# Side-chain replacements in a minibinder against SarZ

The target was the HTH-type transcriptional regulator SarZ from Clostridiaceae.

Target sequence: MEKHDIGKTLFTIHRYFRLFLNYKLKNYELSSAEFLVLLVMIKKDGLSQESINKGLQFDKGFLAKVAKSLENKGYIIRKINQEDRRAYRLFLTDKAKTFIPEIFKILNEWDDTILEGMTKKEMEILNNALDKMLKRVVIKYKKAKEEL

Starting binder sequence: SEVERVVMKQLKKFAKDFFDMLNKVFKKDDENNSEKAKRYLRELAKREVREFKRLLRKNPDFKNDPKKREEAKKLFEKKLKEDLRLFLRWLD

Modelled complex:
């Protein structure tokens, strides 16, 4: 697979992932963007919008709209950050916390679908390669952002 | 049904307790966090079963009906095991 094929493949897989999420989330009245914000928040409650967005890389205005939508739907609450009063800290509500098992079911359904027919060894190699690629992208993106 | 309602209520509590445990364990980055979280999660699951059994014996709709309590216990253990599997997989 050539370099351009890798990038195109990753883009296409991600696009289908978002379509899959939109389909699965119809019954929960959630967008794929809202789902991804909730997913980031599972391990660390009380993050700023900036911290949540480090992995998601949404437009800042769009992220603010997504967070407001989640708040209106009762999935999060926003509190003023005492250290930076222009920023909010975002916290999961009980509604969001009790949704966690469903979040994992949806993710597992996606993973089981796209990894069907792979051996355990193939999955291990894939995971290691993806981890390396992710680390390289994070380093390069941080450097590129500083130069702009 | 009443059995389904009490089971689902306790499963919601389990999910909230899992979230709280994750936030305590993952407060700082540590290479051992996933294994620590898995150990705490298994102990949490055991505690939830014991608490549910005790709750059923005190619940007016269940305390005098051993068959209904056994039905609720079996359903809770089945669904708890399903959620536990999801949580453990995510921690891997």
């Amino acid at each position: 697979m050539e370099k351009h094929d890798i990038g195109k493949t990753l883009f296409t897989i991600h696009r289908y992932f978002r379509l899959f999420l939109n389909y699965k989330l119809k019954n929960y009245e959630l967008s794929s963007a809202e789902f991804l914000v909730l997913l980031v928040m599972i391990k660390k409650d009380g993050l700023s919008q900036e911290s949540i967005n480090k992995g998601l890389q949404f437009d800042k205005g769009f992220l603010a709209k997504v967070a407001k939508s989640l708040e209106n739907k009762g999935y999060i609450i926003r509190k003023i950050n005492q250290e930076d009063r222009r920023a909010y800290r975002l916290f999961l509500t009980d509604k969001a916390k009790t949704f966690i098992p469903e979040i994992f079911k949806i993710l597992n359904e996606w993973d089981d679908t796209i990894l069907e027919g792979m051996t355990k060894k193939e999955m291990e190699i894939l995971n290691n390669a993806l981890d390396k690629m992710l680390k390289r992208v994070v380093i390069k993106y941080k450097k590129a952002k500083e130069e702009l | 049904s009443e059995v389904e309602r009490v089971v689902m209520k306790q499963l919601k509590k389990f999910a909230k307790d899992f979230f709280d445990m994750l936030n305590k364990v993952f407060k700082k980055d540590d290479e051992n966090n996933s294994e620590k979280a898995k150990r705490y999660l298994r102990e949490l699951a055991k505690r939830e079963v014991r608490e549910f059994k005790r709750l059923l014996r005190k619940n007016p709709d269940f305390k005098n009906d051993p068959k209904k309590r056994e039905e609720a216990k079996k359903l809770f253990e089945k669904k708890l095991k399903e959620d536990l599997r999801l949580f453990l997989r995510w921690l891997d």

All structures and binding outcomes here were computed rather than measured, so experiments might show otherwise.

## K12N, L22D, F87I and W90F

It seemed from the prediction that K12N, L22D, F87I and W90F together left affinity far lower than that of the starting binder, which remained the parent sequence. In the parent's third helix, F87 had rested on target P101 and F104, and W90 on target I42, K43 and F104. In its first helix, K12 had lain against target T98, while L22 had grazed target I42 and K43.

The design could not be placed reliably on the target, so its new contacts were unknown. Shrinking both aromatic side chains may have loosened the fit around target F104, and aspartate at binder position 22 may have been costly beside the nonpolar target I42.

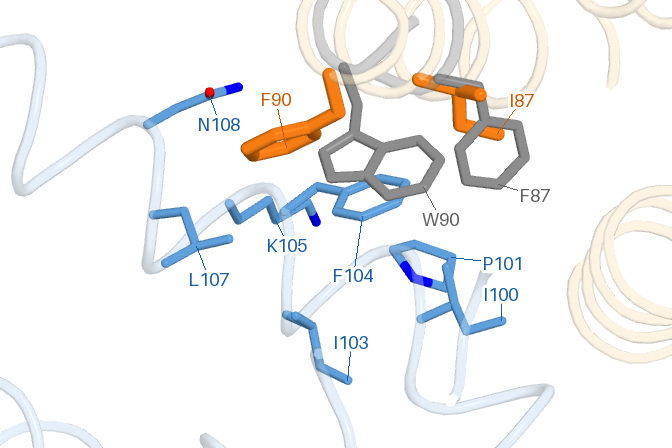
W90F and F87I overlaid on the parent's pose near target P101 and F104, with old side chains in gray, new ones in orange and target residues in blue. In every panel, a dashed line is a polar contact in that particular model; the discussion ignores those that don't recur across predictions.

## A15E and F19L

The design with A15E and F19L was predicted to lose much of the parent's affinity. Both positions lay in the binder's first helix, where A15 had sat against target P101 and F19 had reached across target I42, D45, L92, K97 and I100.

No dependable model of the new complex emerged. Glutamate plausibly brought too much bulk and charge to the proline ring, while leucine may have covered the neighboring patch less fully than phenylalanine. Neither replacement was kept.

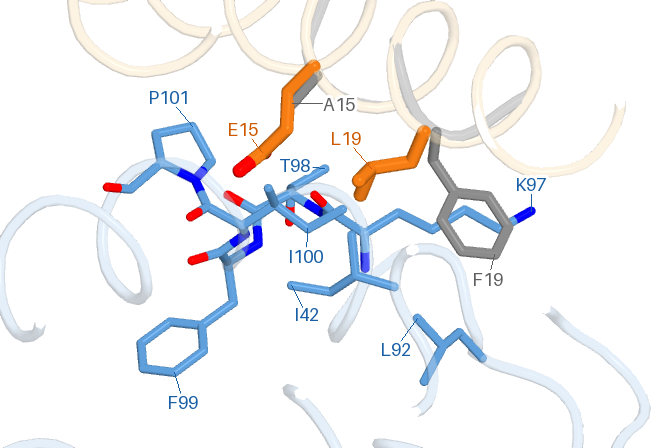
F19L and A15E overlaid on the parent's pose, with target I42, L92, I100 and P101.

## F19T, D83L, F87R and W90Y

Next to the parent sequence, the design carrying F19T, D83L, F87R and W90Y was predicted to bind far worse, and it was dropped. Binder F19 had covered the patch around target L92 and I100. Binder D83 and F87 had met target P101, and binder F87 and W90 had shared target F104.

With the new binding geometry unresolved, any cause was conjecture. Small, polar threonine and charged arginine were both unlikely substitutes for phenyl rings on a largely nonpolar surface.

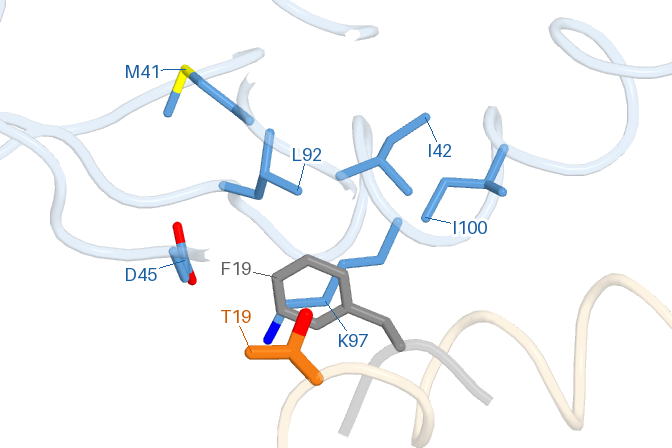
F19T beside target I42, D45, L92, K97 and I100.

## D20N, L86K, R89Y and W90Y

Here D20N, L86K, R89Y and W90Y sharply lowered predicted binding, and the parent stayed as it was. Binder D20 had formed a salt bridge with target K97, and binder R89 had paired with target D112 while hydrogen bonding to target N108. Binder L86 had nestled against target P101, F104 and K105, with binder W90 also on F104.

The design found no convincing position on the target. It had lost the charges needed for those salt bridges, and the new lysine may also have been repelled by target K105.

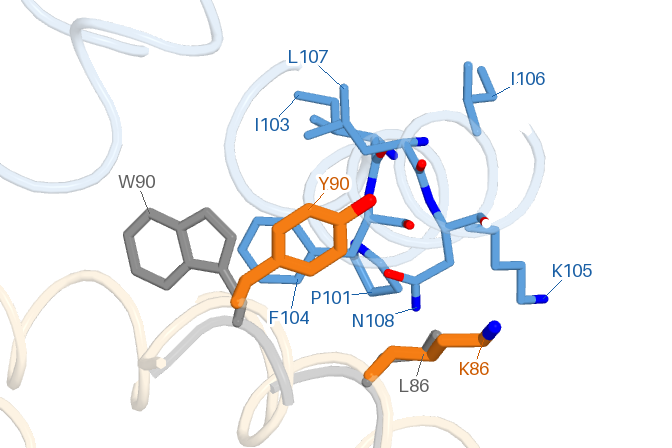
W90Y and L86K overlaid on the parent's pose, with target P101, F104, K105 and N108.

## N23Q and N59D

According to the prediction, N23Q and N59D made the binder better at holding the target. In the binder's first helix, N23 had hydrogen bonded to the backbone of target I42 and D45. Glutamine kept those bonds and also settled against the target loop at K44 and D45, although the salt bridge from binder D20 to target K97 was lost.

The extra methylene probably let the same amide chemistry fit the loop more closely. Binder loop position 59 had no lasting contact with the target before or after, though an indirect contribution could not be excluded. This design became the parent sequence.

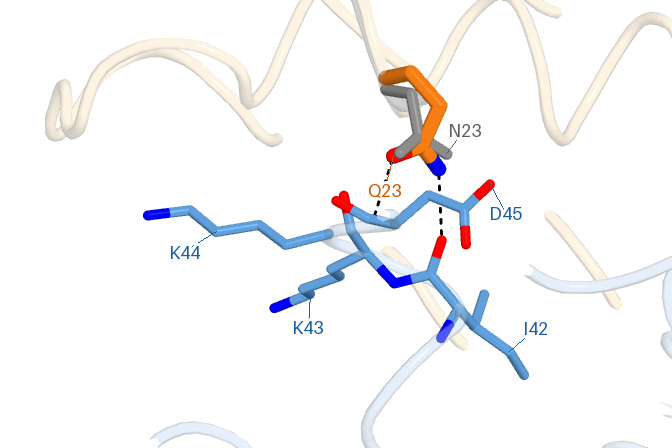
N23Q with target I42, K43, K44 and D45.

## L22A and L86V

L22A with L86V gave a far worse predicted binder, and both were discarded. Binder L22 had only skimmed target I42 and K43, whereas binder L86 had leaned on target P101, F104 and K105.

The new complex was too uncertain to inspect. Both replacements were nonpolar but shorter, which suggested that hydrophobicity alone was not enough. Valine may have fallen short of the target helix, and its branching near the backbone may have suited the binder's own helix less well.

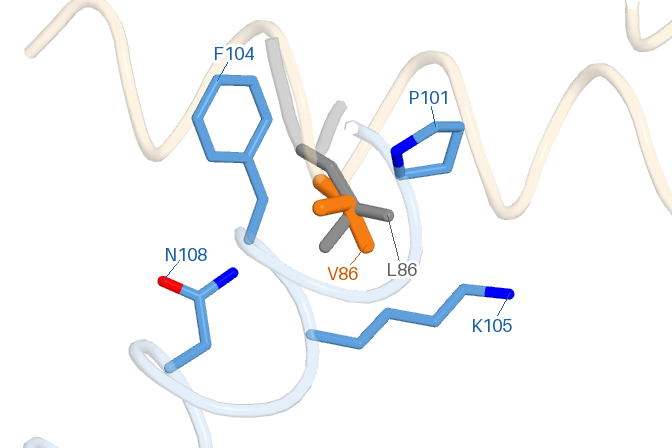
L86V facing target P101, F104, K105 and N108.

## K12R and Q23N

K12R and Q23N appeared to leave modelled affinity lower than the parent's. Arginine at binder position 12 lay against target T98, as lysine had. The restored asparagine kept its contact and backbone hydrogen bond with target D45, but lacked glutamine's bond to target I42 and its contact with target K44.

The salt bridge between binder D20 and target K97 returned without rescuing the design. This supported glutamine at position 23, although the accompanying K12R prevented a clean test. The parent was retained.

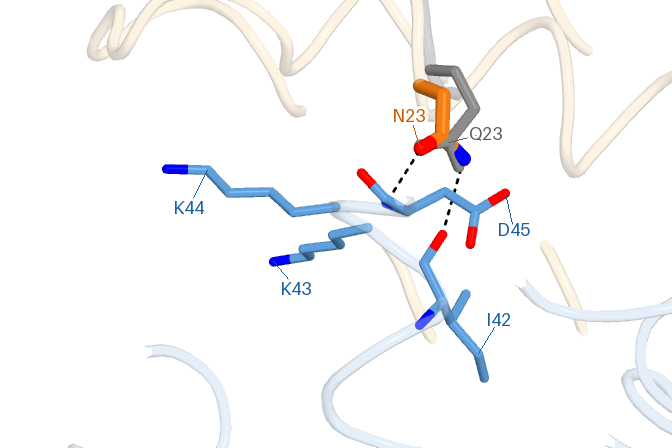
Q23N beside target I42, K43, K44 and D45.

## K16H, Q23Y, F26Q and D29W

The design with K16H, Q23Y, F26Q and D29W was expected to lose a great deal of affinity. Binder K16 had lain along target D94, K97 and T98, forming a salt bridge with D94. Further along the binder, Q23 had bonded to the target backbone, F26 had rested on target K43, and D29 had paired with target K44.

No trustworthy arrangement was obtained, and the design was set aside. Its replacements probably disturbed the whole contact with target I42 through D45, since tyrosine could hardly mimic an amide and tryptophan offered no negative charge.

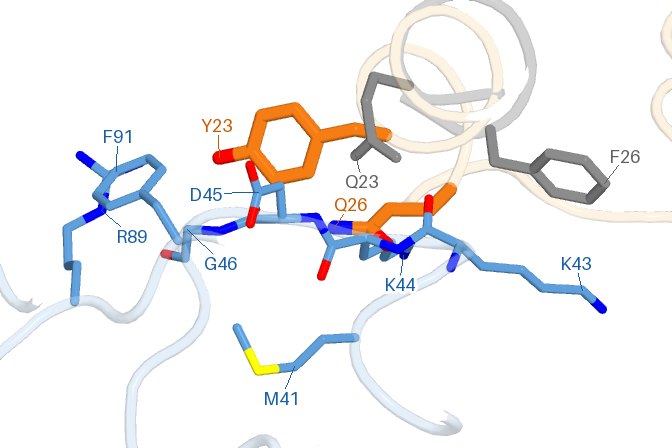
Q23Y and F26Q overlaid on the parent's pose, with target K43, K44 and D45.

## D20S and R89M

Compared with the parent sequence, the D20S and R89M design was computed to bind far worse. In the binder's third helix, R89 had supplied a hydrogen bond to target N108 and a salt bridge to target D112. Methionine supplied neither and merely brushed N108. Binder L86 also lost contact with target P101.

Serine at binder position 20 made no stable contact, but D20 had by then been only marginally in touch with target K97. Losing arginine's charged, hydrogen-bonding tip was therefore the likelier cause. Neither replacement was carried forward.

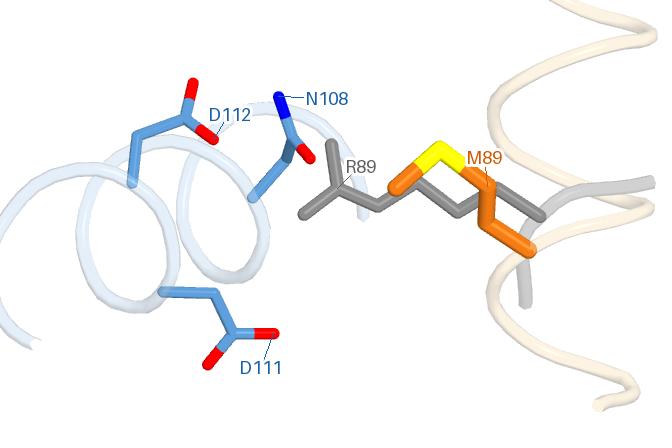
R89M with target N108, D111 and D112.

## K12G and L22V

Here K12G and L22V raised predicted binding, and the design became the parent sequence. Binder K12 had rested on target T98, which glycine hardly reached. Valine at binder position 22 grazed target I42 and K43, much as leucine had.

The contacts did not explain the gain, and both new residues generally favor helices less than those they replaced. The result did suggest that a long side chain against target T98 was dispensable at binder position 12.

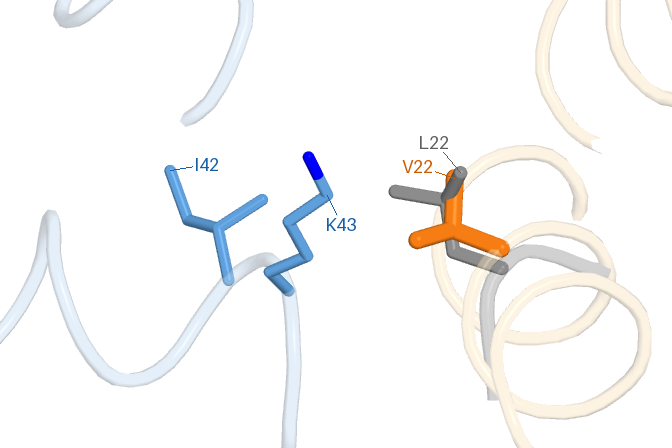
L22V near target I42 and K43.

## F19E and Q23H

By the prediction, F19E and Q23H made the binder worse at holding the target, so neither was kept. Glutamate at binder position 19 still touched target L92, K97 and I100 and gained a salt bridge with K97. However, it lost phenylalanine's contact with target I42 and put negative charge close to target D45.

Histidine lay against target K44 and D45 and kept the backbone bond to D45, but not the one to target I42. Binder D20 regained its bridge to target K97, and binder V22 pressed against target K43. The added interactions apparently could not offset charge repulsion and the lost contacts with I42.

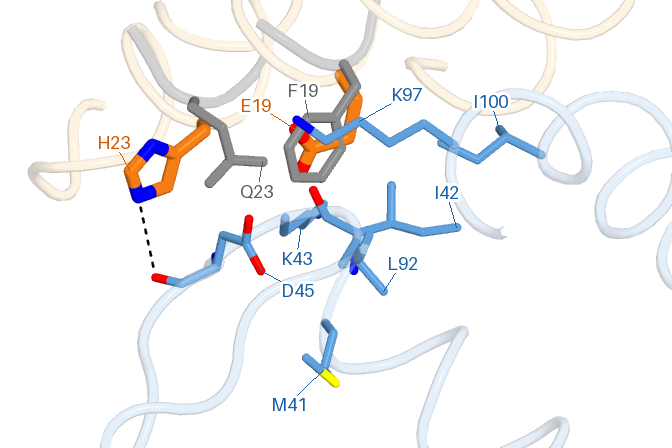
F19E and Q23H with target I42, D45, L92, K97 and I100.

## A15V, F18Y, F19K and Q23R

A15V, F18Y, F19K and Q23R yielded a much poorer binder in the prediction, leaving the parent unchanged. Along the binder's first helix, A15 had met target P101, F18 had met target I100 and F104, and F19 had covered the patch around target L92. Binder Q23 had bonded to the backbone of target I42 and D45.

The design's placement remained uncertain. A hydroxyl at position 18 and a charge at position 19 may have been costly to bury, and arginine may have missed glutamine's bonding geometry.

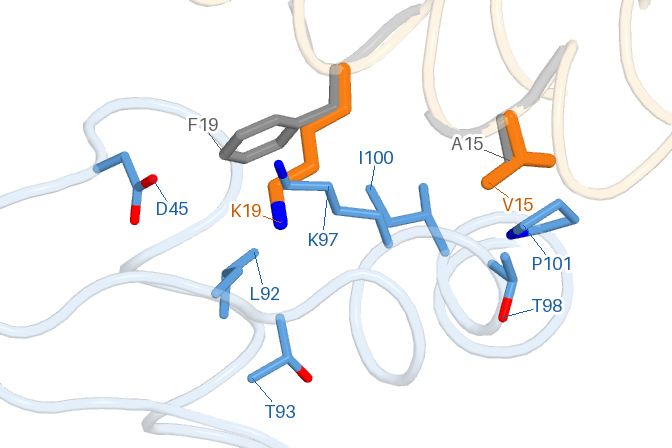
F19K and A15V overlaid on the parent's pose, with target L92, K97, I100 and P101.

## D83W and R89H

It seemed that D83W and R89H left computed affinity far lower, and the parent was kept. Tryptophan at binder position 83 rested on target P101, as aspartate had. Histidine only brushed target N108, giving up arginine's hydrogen bond there and its salt bridge with target D112. Binder L86 shifted from target P101 to N108, while binder V22 gained firmer contact with target K43.

Histidine, shorter and mostly uncharged, thus lost the same interactions as methionine had. That pointed again to R89, although neither design changed it alone.

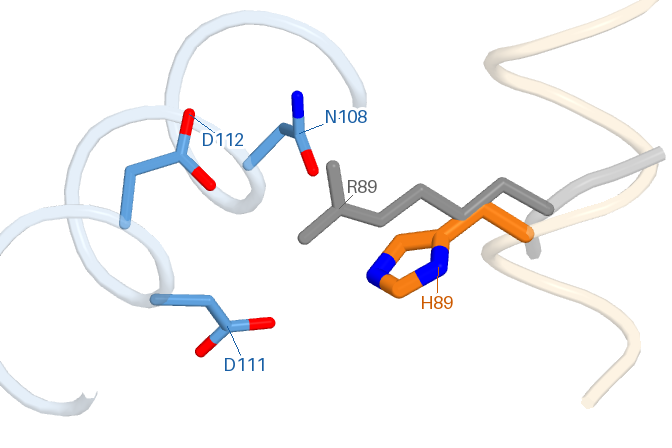
R89H beside target N108, D111 and D112.

## K16I, D30E, N64D and D65S

The design with K16I, D30E, N64D and D65S was predicted to gain affinity. In the binder's first helix, isoleucine kept lysine's contacts with target D94, K97 and T98 but gave up the salt bridge with D94.

A compact hydrocarbon side chain may have fitted the nonpolar parts of those residues at less cost in lost flexibility and hydration. The other replacements lay in binder loops with no persistent target contact, and their share of the gain could not be separated. All four entered the parent sequence.

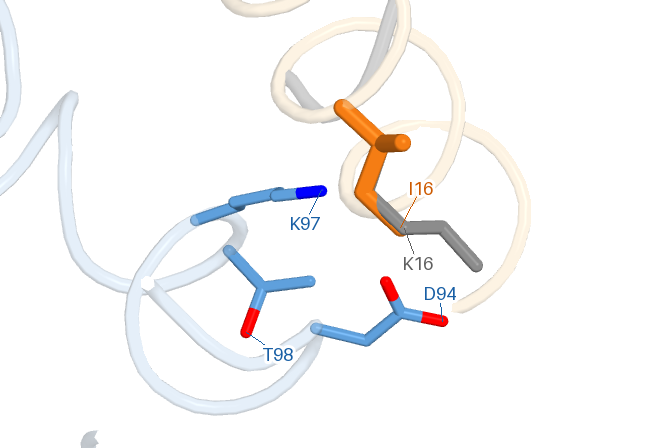
K16I with target D94, K97 and T98.

## A15D and V22I

Beside the parent sequence, the A15D and V22I design was modelled as binding far worse and was rejected. The methyl group of binder A15 had sat on target P101, while binder V22 had only lightly touched target I42 and K43.

No reliable complex was available to show the new contacts. Isoleucine was a modest change at a marginal contact, so aspartate was the stronger suspect. Like glutamate earlier, it would have set a charge against the nonpolar proline ring.

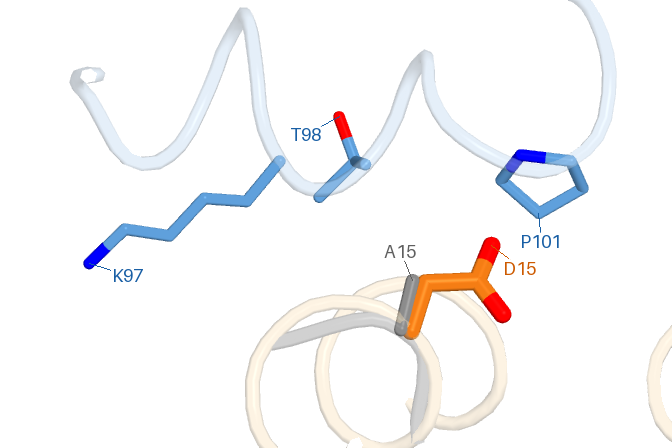
A15D overlaid on the parent's pose, with target K97, T98 and P101.

## G12L, A15L, I16V and F19L

Here G12L, A15L, I16V and F19L greatly lowered predicted binding, and none was retained. Binder G12 had scarcely reached target T98, and binder I16 had lain along target D94, K97 and T98. Binder A15 had met target P101, and binder F19 had spanned the patch including target I42 and I100.

Although every replacement was nonpolar, the design could not be positioned with confidence. Leucine may have been too large at position 15 and too small at position 19, in line with the earlier losses involving those sites.

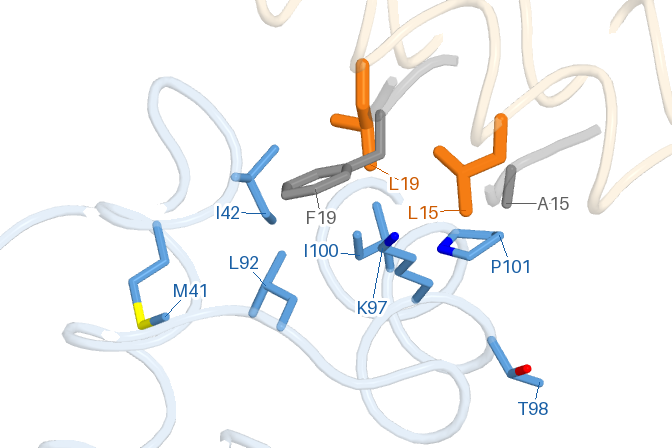
F19L and A15L with target I42, L92, I100 and P101.

## The resulting binder

The best design overall was the one formed by adding K16I, D30E, N64D and D65S to the earlier N23Q, N59D, K12G and L22V. It was predicted to bind far better than the starting binder, with a confidently modelled interface.

Final binder sequence: SEVERVVMKQLGKFAIDFFDMVQKVFKKDEENNSEKAKRYLRELAKREVREFKRLLRKDPDFKDSPKKREEAKKLFEKKLKEDLRLFLRWLD

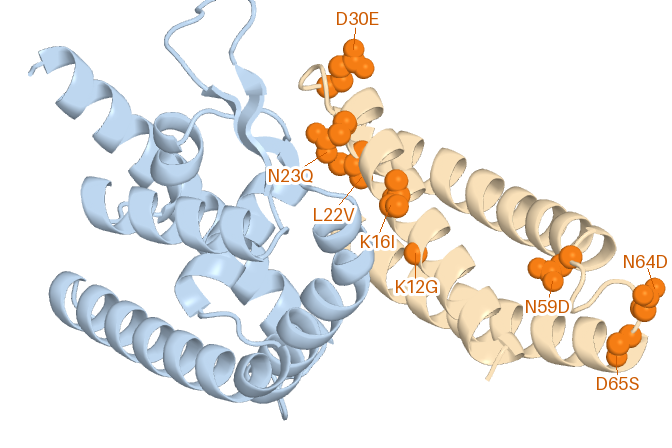
The whole final complex, with the target in pale blue, the binder in pale orange and side chains that differ from the start as orange spheres.

## What the predictions favored against SarZ

The predictions favored a largely nonpolar face built from the binder's first and third helices. Aromatic binder residues F18, F19, F87 and W90 covered target I42, L92, I100, P101 and F104. Around target P101, the best binder also kept a small alanine at position 15, aspartate at 83 and leucine at 86. Because replacements always came in groups, these individual preferences remained inferences.

Around that face, the favored binder residues were glutamine at 23, bonding to the backbone of target I42 and D45, and arginine at 89, engaging target N108 and D112. Isoleucine suited position 16, and glycine at 12 and valine at 22 were accommodated. The salt bridges from binder positions 16 and 20 appeared expendable.

The predictions argued against adding bulk or charge at binder position 15, making the aromatic residues smaller or more polar, shortening or charging L86, and giving up either the glutamine at 23 or the arginine at 89.